A phenylalanine sits on one of the target's helices, its flat, greasy ring available to any binder that can cover it. Nearby lie two tryptophans, and farther along the site are a tyrosine and a charged loop. The target is a CdiI immunity protein domain-containing protein from Actinoplanes, and the binder is a helical miniprotein of 86 residues.

Target sequence: MDGRPAVERVADALLAALPDFDYVYSNNIEAYDRFSPGLFFWEVVQATVRSYLGDQDEPDWRSTLDFMESAVRSGSQDERKAVGFHFLWNLPNRGDPGHDLVGELGPELTRILTRMQHGQPVD

Starting binder: SSEVEELIEEARAILEELEKELDNVDFDKSDLDYIKKRMDEAKELIEDIKKRVGDDEKAKKKLEHAQKELKYLQKQYEYVELKRKN

Here is the predicted structure of the unmutated complex.
């Protein structure tokens, strides 16, 4: 139906739902004159972690996690892969600041991350 | 400088190639070895660029983004490697 790559569809949906991420998109385009999806979601993770730690108010980390949970529940398998590969896998490792954010994930995000941590594909 | 910009674009081209390859899920060992080698090449280019960039603020910003992209791809490689072993 939508011929765009899943990662671009998720990024567009995120920006529509949470426009506080507009600066991340603008910075992404400015550096390379085109959209870099991997780097975009890397920066989404960093902003979410900063919000969780109290170092940045917006974008709000709870709103971001709620968006990602909804995206994996209602999305295609490709969109779940995009969220897992580009958002969940980049969350802070055990022992790093912000790792406790993993405990705040909703049930579908938790299921996906757990599978990835055991080397299983995102289904 | 023009030379630094060309090196940045070379590093970025390698990183974009690797991002596309890491989205594919059917890797054998030789595919992963190739990806690792290319990541190491990009890392070496980025280190060389760091020595040359000087005070060029536009090039520094592009370099910063390349460094972040390399870090991101290294994490993605870890997942693909884990999945293959499993």
């Amino acid at each position: 139906m939508d011929g765009r790559p899943a990662v671009e569809r998720v990024a567009d949906a995120l920006l529509a739902a949470l426009p506080d991420f507009d600066y991340v998109y603008s910075n992404n385009i400015e550096a390379y004159d085109r959209f870099s999806p991997g780097l975009f979601f890397w920066e989404v993770v960093q902003a979410t972690v900063r919000s969780y730690l109290g170092d940045q108010d917006e974008p709000d980390w709870r709103s971001t996690l709620d968006f990602m949970e909804s995206a994996v529940r209602s999305g295609s398998q490709d969109e779940r892969k995009a969220v897992g590969f580009h958002f969940l896998w980049n969350l802070p490792n055990r022992g790093d600041p912000g790792h406790d954010l993993v405990g705040e994930l909703g049930p579908e995000l938790t299921r996906i991350l757990t599978r990835m941590q055991h080397g299983q594909p995102v289904d | 400088s023009s030379e630094v910009e060309e090196l940045i674009e070379e590093a970025r081209a390698i990183l974009e190639e690797l991002e596309k390859e890491l989205d594919n899920v059917d890797f054998d060992k030789s595919d992963l070895d190739y990806i690792k080698k290319r990541m190491d090449e990009a890392k070496e280019l980025i280190e060389d660029i760091k020595k040359r960039v000087g005070d060029d603020e536009k090039a520094k910003k592009k370099l910063e983004h390349a460094q972040k992209e390399l870090k991101y791809l290294q994490k993605q490689y870890e997942y693909v490697e884990l999945k293959r072993k499993n």

All structures and binding outcomes here are computational predictions, computed rather than measured. The binder meets the site with helices 1 and 3, and each step makes its substitutions in the running best.

## Step 1: Arg12 and Lys75

Changing arginine 12 to methionine and lysine 75 to glutamate is strongly disfavored by the calculation. On helix 1, Met12 still touches the target's Tyr32. On helix 3, Lys75 lies against the target's Trp89 and hydrogen-bonds to its backbone and to Asn93. Glutamate, whose side chain cannot donate such bonds, only grazes the tryptophans, and the binder shifts.

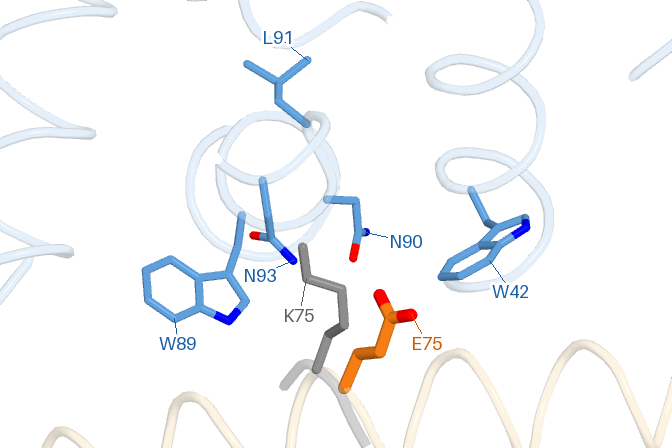
Lysine 75 to glutamate near Trp89 and Asn93, with the old side chain gray, the new one orange and target residues blue. In every panel, a dashed line is a polar contact in that particular model; the text goes by what most predictions agree on, which may be fewer bonds.

## Step 2: Val25 and His65

With valine 25 to glutamine and histidine 65 to asparagine, computed binding goes up. From a binder loop, Gln25 reaches the target's Phe85 ring, where valine has no steady contact. The smaller Asn65 keeps Tyr32 but releases Ala31 and Leu39, and the binder's Glu69 now touches Leu39. Either substitution could be responsible, and both carry forward.

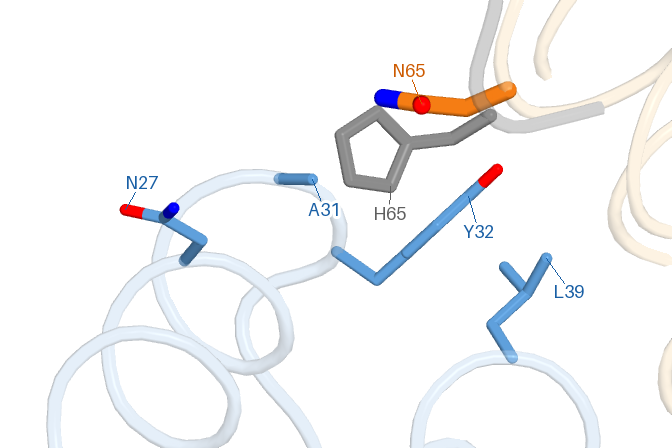
Histidine 65 to asparagine near the target's Ala31, Tyr32 and Leu39.

## Step 3: Lys68 and Glu69

Lysine 68 to asparagine with glutamate 69 to arginine leaves predicted binding about level. Asn68 trades a salt bridge with the target's Glu43 for hydrogen bonds to Tyr32, Trp42 and Glu43. Arg69 adds contact with Tyr32, while the binder's Glu16 loses Arg34. Gains and losses may cancel, and the running best stands.

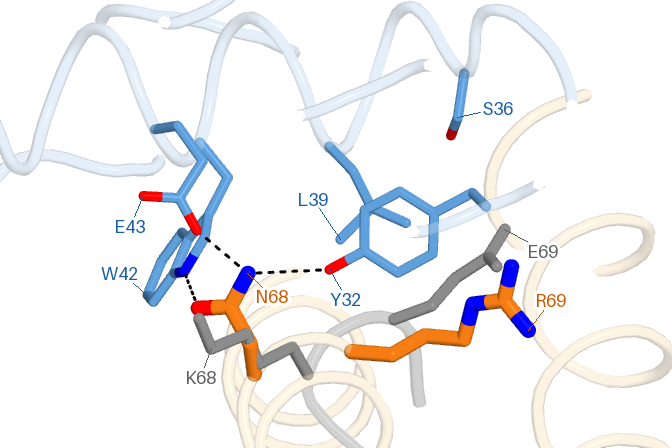
Lysine 68 to asparagine and glutamate 69 to arginine near the target's Tyr32, Leu39, Trp42 and Glu43.

## Step 4: Asp26 and Ser30

Aspartate 26 to valine and serine 30 to glutamate are predicted to be harmless but bring no gain, and are not kept. Neither position, in the loop or on helix 2, steadily touches the target before or after.

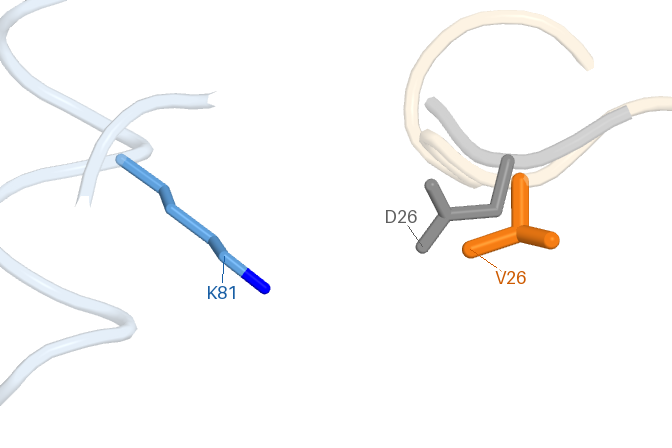
Aspartate 26 to valine, with the target's Lys81.

## Step 5: Glu19 and Leu82

Glutamate 19 to glutamine plus leucine 82 to arginine underperforms in silico. Glu19 accepts hydrogen bonds from the target's Ser36 and Gly38 backbone, and neutral glutamine loses both. Arg82 gains a bond to the Gln117 backbone, so position 19 seems the likelier cause.

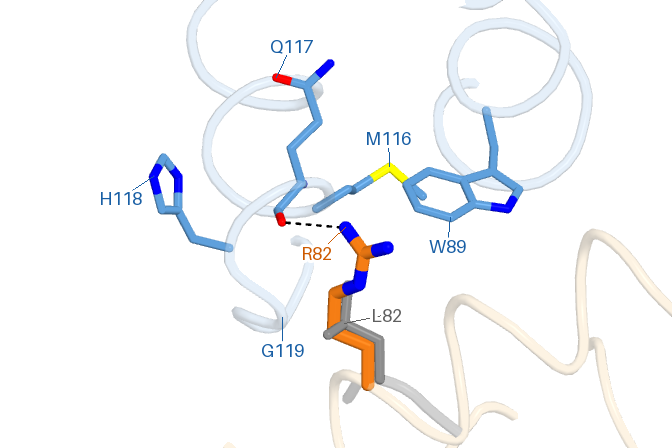
Leucine 82 to arginine near the target's Gln117 and Gly119.

## Step 6: Leu73 and Lys75

Leucine 73 to serine and lysine 75 to arginine are together predicted to be helpful, giving a new running best. Position 73 stays clear of the target. Arg75 keeps lysine's contacts with Trp89 and Asn93, regains a bond to the Trp89 backbone and also reaches Trp42. Its flat guanidinium group suits aromatic rings and offers several hydrogen-bond donors, which plausibly explains the gain, though serine may contribute indirectly.

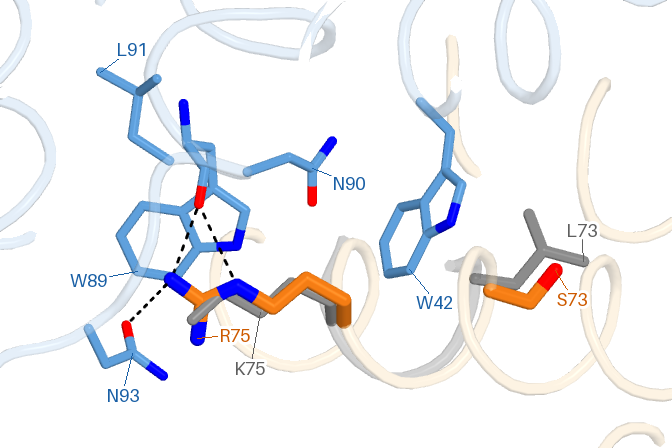
Lysine 75 to arginine and leucine 73 to serine, with the target's Trp42, Trp89 and Asn93.

## Step 7: Asn24 and Glu69

Predicted binding is weaker after asparagine 24 to methionine and glutamate 69 to glutamine. Met24 merely brushes the target's Lys81. Glu69 by now touches Tyr32 and Leu39 and pairs with Arg34, whereas glutamine keeps only Leu39. Charge alone is a doubtful explanation, since arginine was tolerated here in step 3.

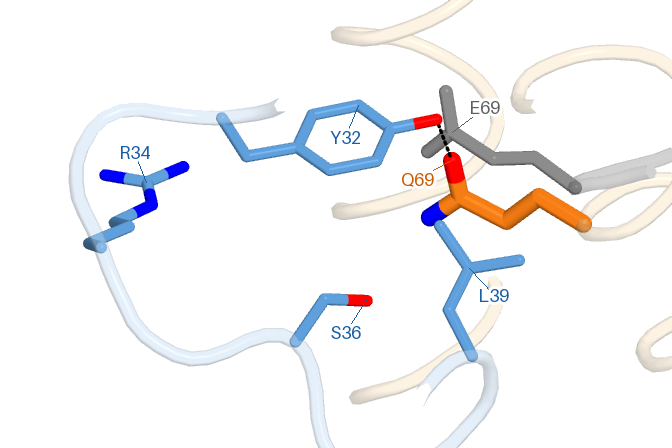
Glutamate 69 to glutamine near the target's Tyr32, Arg34 and Leu39.

## Step 8: Leu22 and Asn65

Leucine 22 to asparagine with asparagine 65 to lysine sends computed binding sharply down. Local contacts do not explain it: Asn22 meets the target's Phe85, and Lys65 adds Ala31. Elsewhere, the binder's Asp23, Glu69 and Gln76 lose polar links to His86, Arg34 and Asn90, suggesting a wider disturbance.

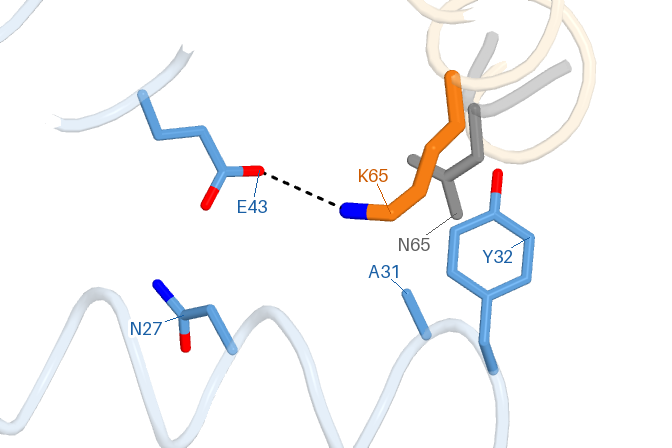
Asparagine 65 to lysine near the target's Ala31 and Tyr32.

## Step 9: Val80 and Lys83

The calculation disfavors valine 80 to serine paired with lysine 83 to leucine. Valine's nonpolar branch rests on the target's Phe85, which small, polar serine hardly reaches. Leu83 keeps Pro121 and exchanges Gly119 for Gln120. Uncovering the ring may be the cost.

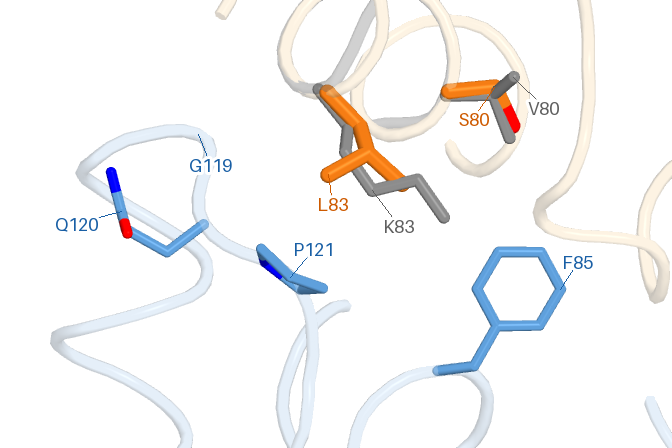
Valine 80 to serine and lysine 83 to leucine near the target's Phe85, Gln120 and Pro121.

## Step 10: Leu70 and Leu82

Leucine 70 to phenylalanine and leucine 82 to lysine make little difference in silico and are set aside. Position 70 makes no steady target contact. Lys82 keeps Gly119 and adds Trp89 and Gln117, but extra contacts need not strengthen predicted binding.

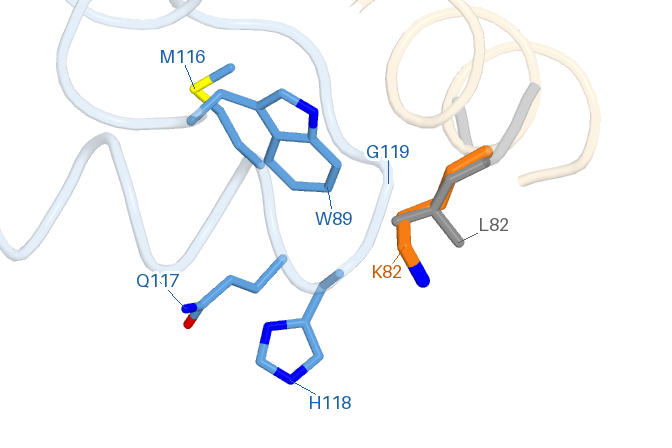
Leucine 82 to lysine near the target's Trp89, Gln117 and Gly119.

## Step 11: Glu19 and Glu78

Glutamate 19 to serine with glutamate 78 to asparagine is predicted to be harmful. Position 78 only skims the target's Trp89 either way. Ser19, short and uncharged, loses glutamate's links to Arg34, Ser36 and Gly38, echoing step 5. The binder's Arg75 also slips off Trp89.

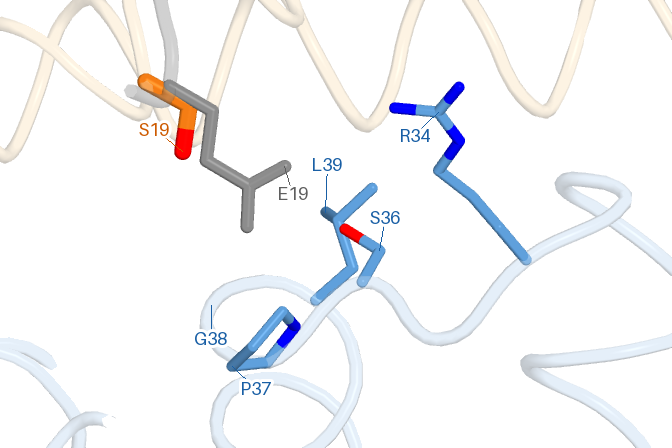
Glutamate 19 to serine near the target's Arg34, Ser36 and Gly38.

## Step 12: Glu19 and Gln76

After glutamate 19 to lysine and glutamine 76 to valine, predicted binding is much weaker. Lys19 replaces an acceptor with a positive donor and scarcely reaches the target's Ser36. Val76 still contacts Phe85 but cannot make glutamine's hydrogen bonds to that residue's backbone and to Asn90. Both losses could matter.

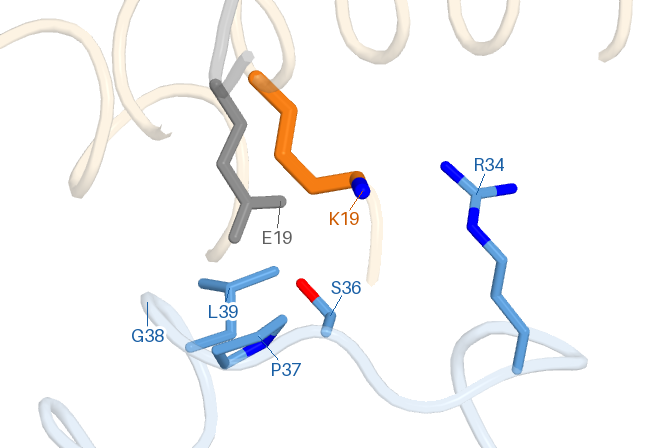
Glutamate 19 to lysine near the target's Arg34, Ser36 and Gly38.

## Step 13: Tyr72 and Lys83

Tyrosine 72 to phenylalanine with lysine 83 to leucine leaves computed binding essentially unchanged, so the running best stays. Phe72 loses the hydrogen bond to the target's His86 but still lies against Gly38 and Trp42. Leu83 repeats its step 9 contacts, pointing to Ser80 as the problem there. The binder's Glu19 and Glu69 lose their salt bridges to Arg34, so these appear dispensable here.

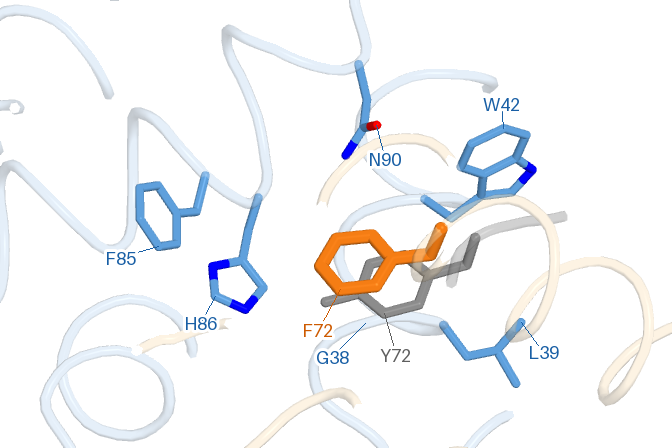
Tyrosine 72 to phenylalanine near the target's Gly38, Trp42 and His86.

## Step 14: Arg12 and Glu69

Arginine 12 to isoleucine plus glutamate 69 to tryptophan underperforms in silico. Ile12 still touches the target's Tyr32, but gives up arginine's salt bridge to Asp33 and hydrogen bonds to the Ala31 and Tyr32 backbone. Bulky Trp69 gains Ser36 and loses Arg34. The added nonpolar surface apparently fails to compensate.

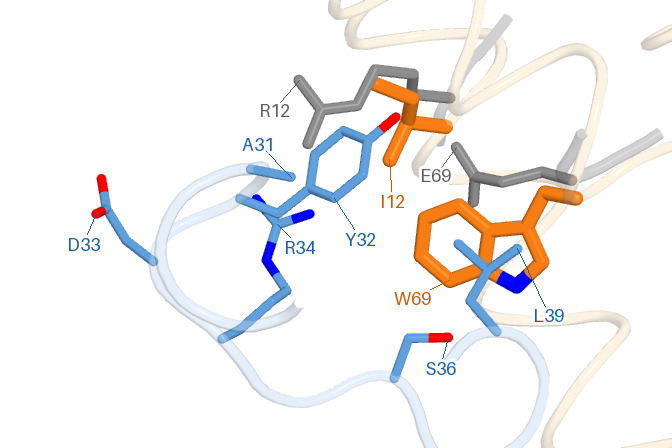
Arginine 12 to isoleucine and glutamate 69 to tryptophan near the target's Tyr32, Asp33 and Arg34.

## Step 15: Glu16 and Tyr72

Computed binding drops steeply with glutamate 16 to tryptophan and tyrosine 72 to glutamine. Trp16 touches the target's Arg34 but cannot pair with its charge. Gln72 keeps only Gly38, losing Leu39, Trp42 and His86. Read beside step 13, this suggests that the ring at 72 matters more than its hydroxyl, though Trp16 may share the blame.

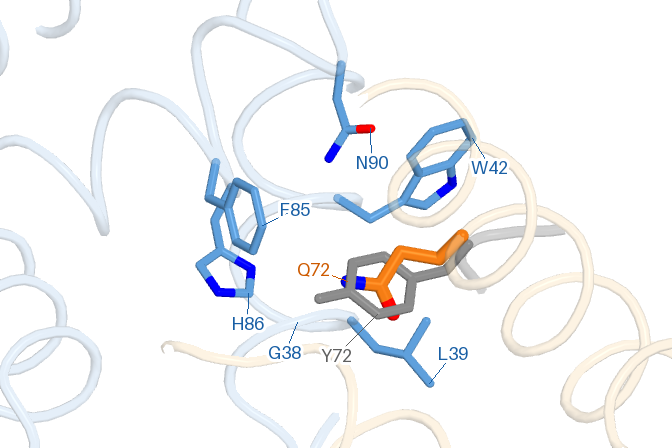
Tyrosine 72 to glutamine near the target's Gly38, Leu39, Trp42 and His86.

## Step 16: Glu69 and Tyr79

Glutamate 69 to tyrosine and tyrosine 79 to phenylalanine are predicted to be very harmful. Phe79 still sits against the target's Phe85, Trp89 and Met116, but lacks the hydroxyl that bonds to the Gln120 backbone. Tyr69 loses Tyr32 and Arg34. The two effects cannot be separated.

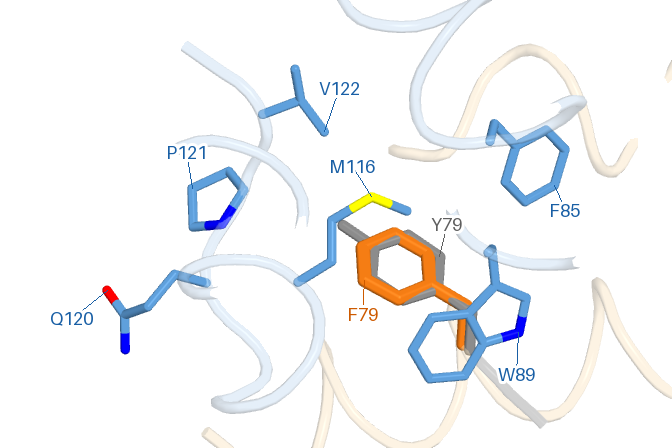
Tyrosine 79 to phenylalanine near the target's Phe85, Trp89, Met116 and Gln120.

## What the target wants

The overall best is the design from step 6, carrying Gln25, Asn65, Ser73 and Arg75. It far outperforms the start in silico, and its interface is predicted with confidence.

Final binder: SSEVEELIEEARAILEELEKELDNQDFDKSDLDYIKKRMDEAKELIEDIKKRVGDDEKAKKKLENAQKELKYSQRQYEYVELKRKN

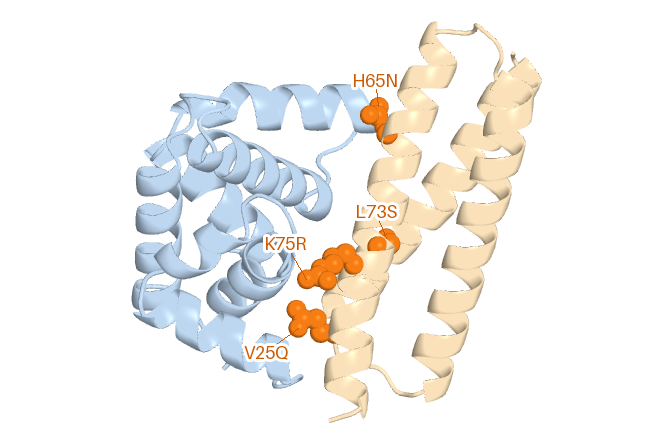
The final complex, with the target pale blue, the binder pale orange and side chains that differ from the start as orange spheres.

Because substitutions came in pairs, each preference is an inference. On binder helix 3, the predictions favor an aromatic ring at 72, arginine at 75 across the target's two tryptophans, and hydrogen-bonding side chains at 76 and 79, glutamine and tyrosine respectively. The binder's Gln25 and nonpolar Val80 help cover the target's Phe85.

At the target's charged loop, they favor a binder with arginine at 12 and glutamate at 16, 19 and 69, with compact asparagine nearby at 65. Binder positions 26, 30, 70, 82 and 83 appear more forgiving.

The changes to avoid are those seen in designs with weaker predicted binding: replacing Glu19, putting an acid at 75 or lysine at 65, removing the ring at 72, shrinking Val80, and trading hydrogen-bonding groups around the charged loop for hydrophobic bulk.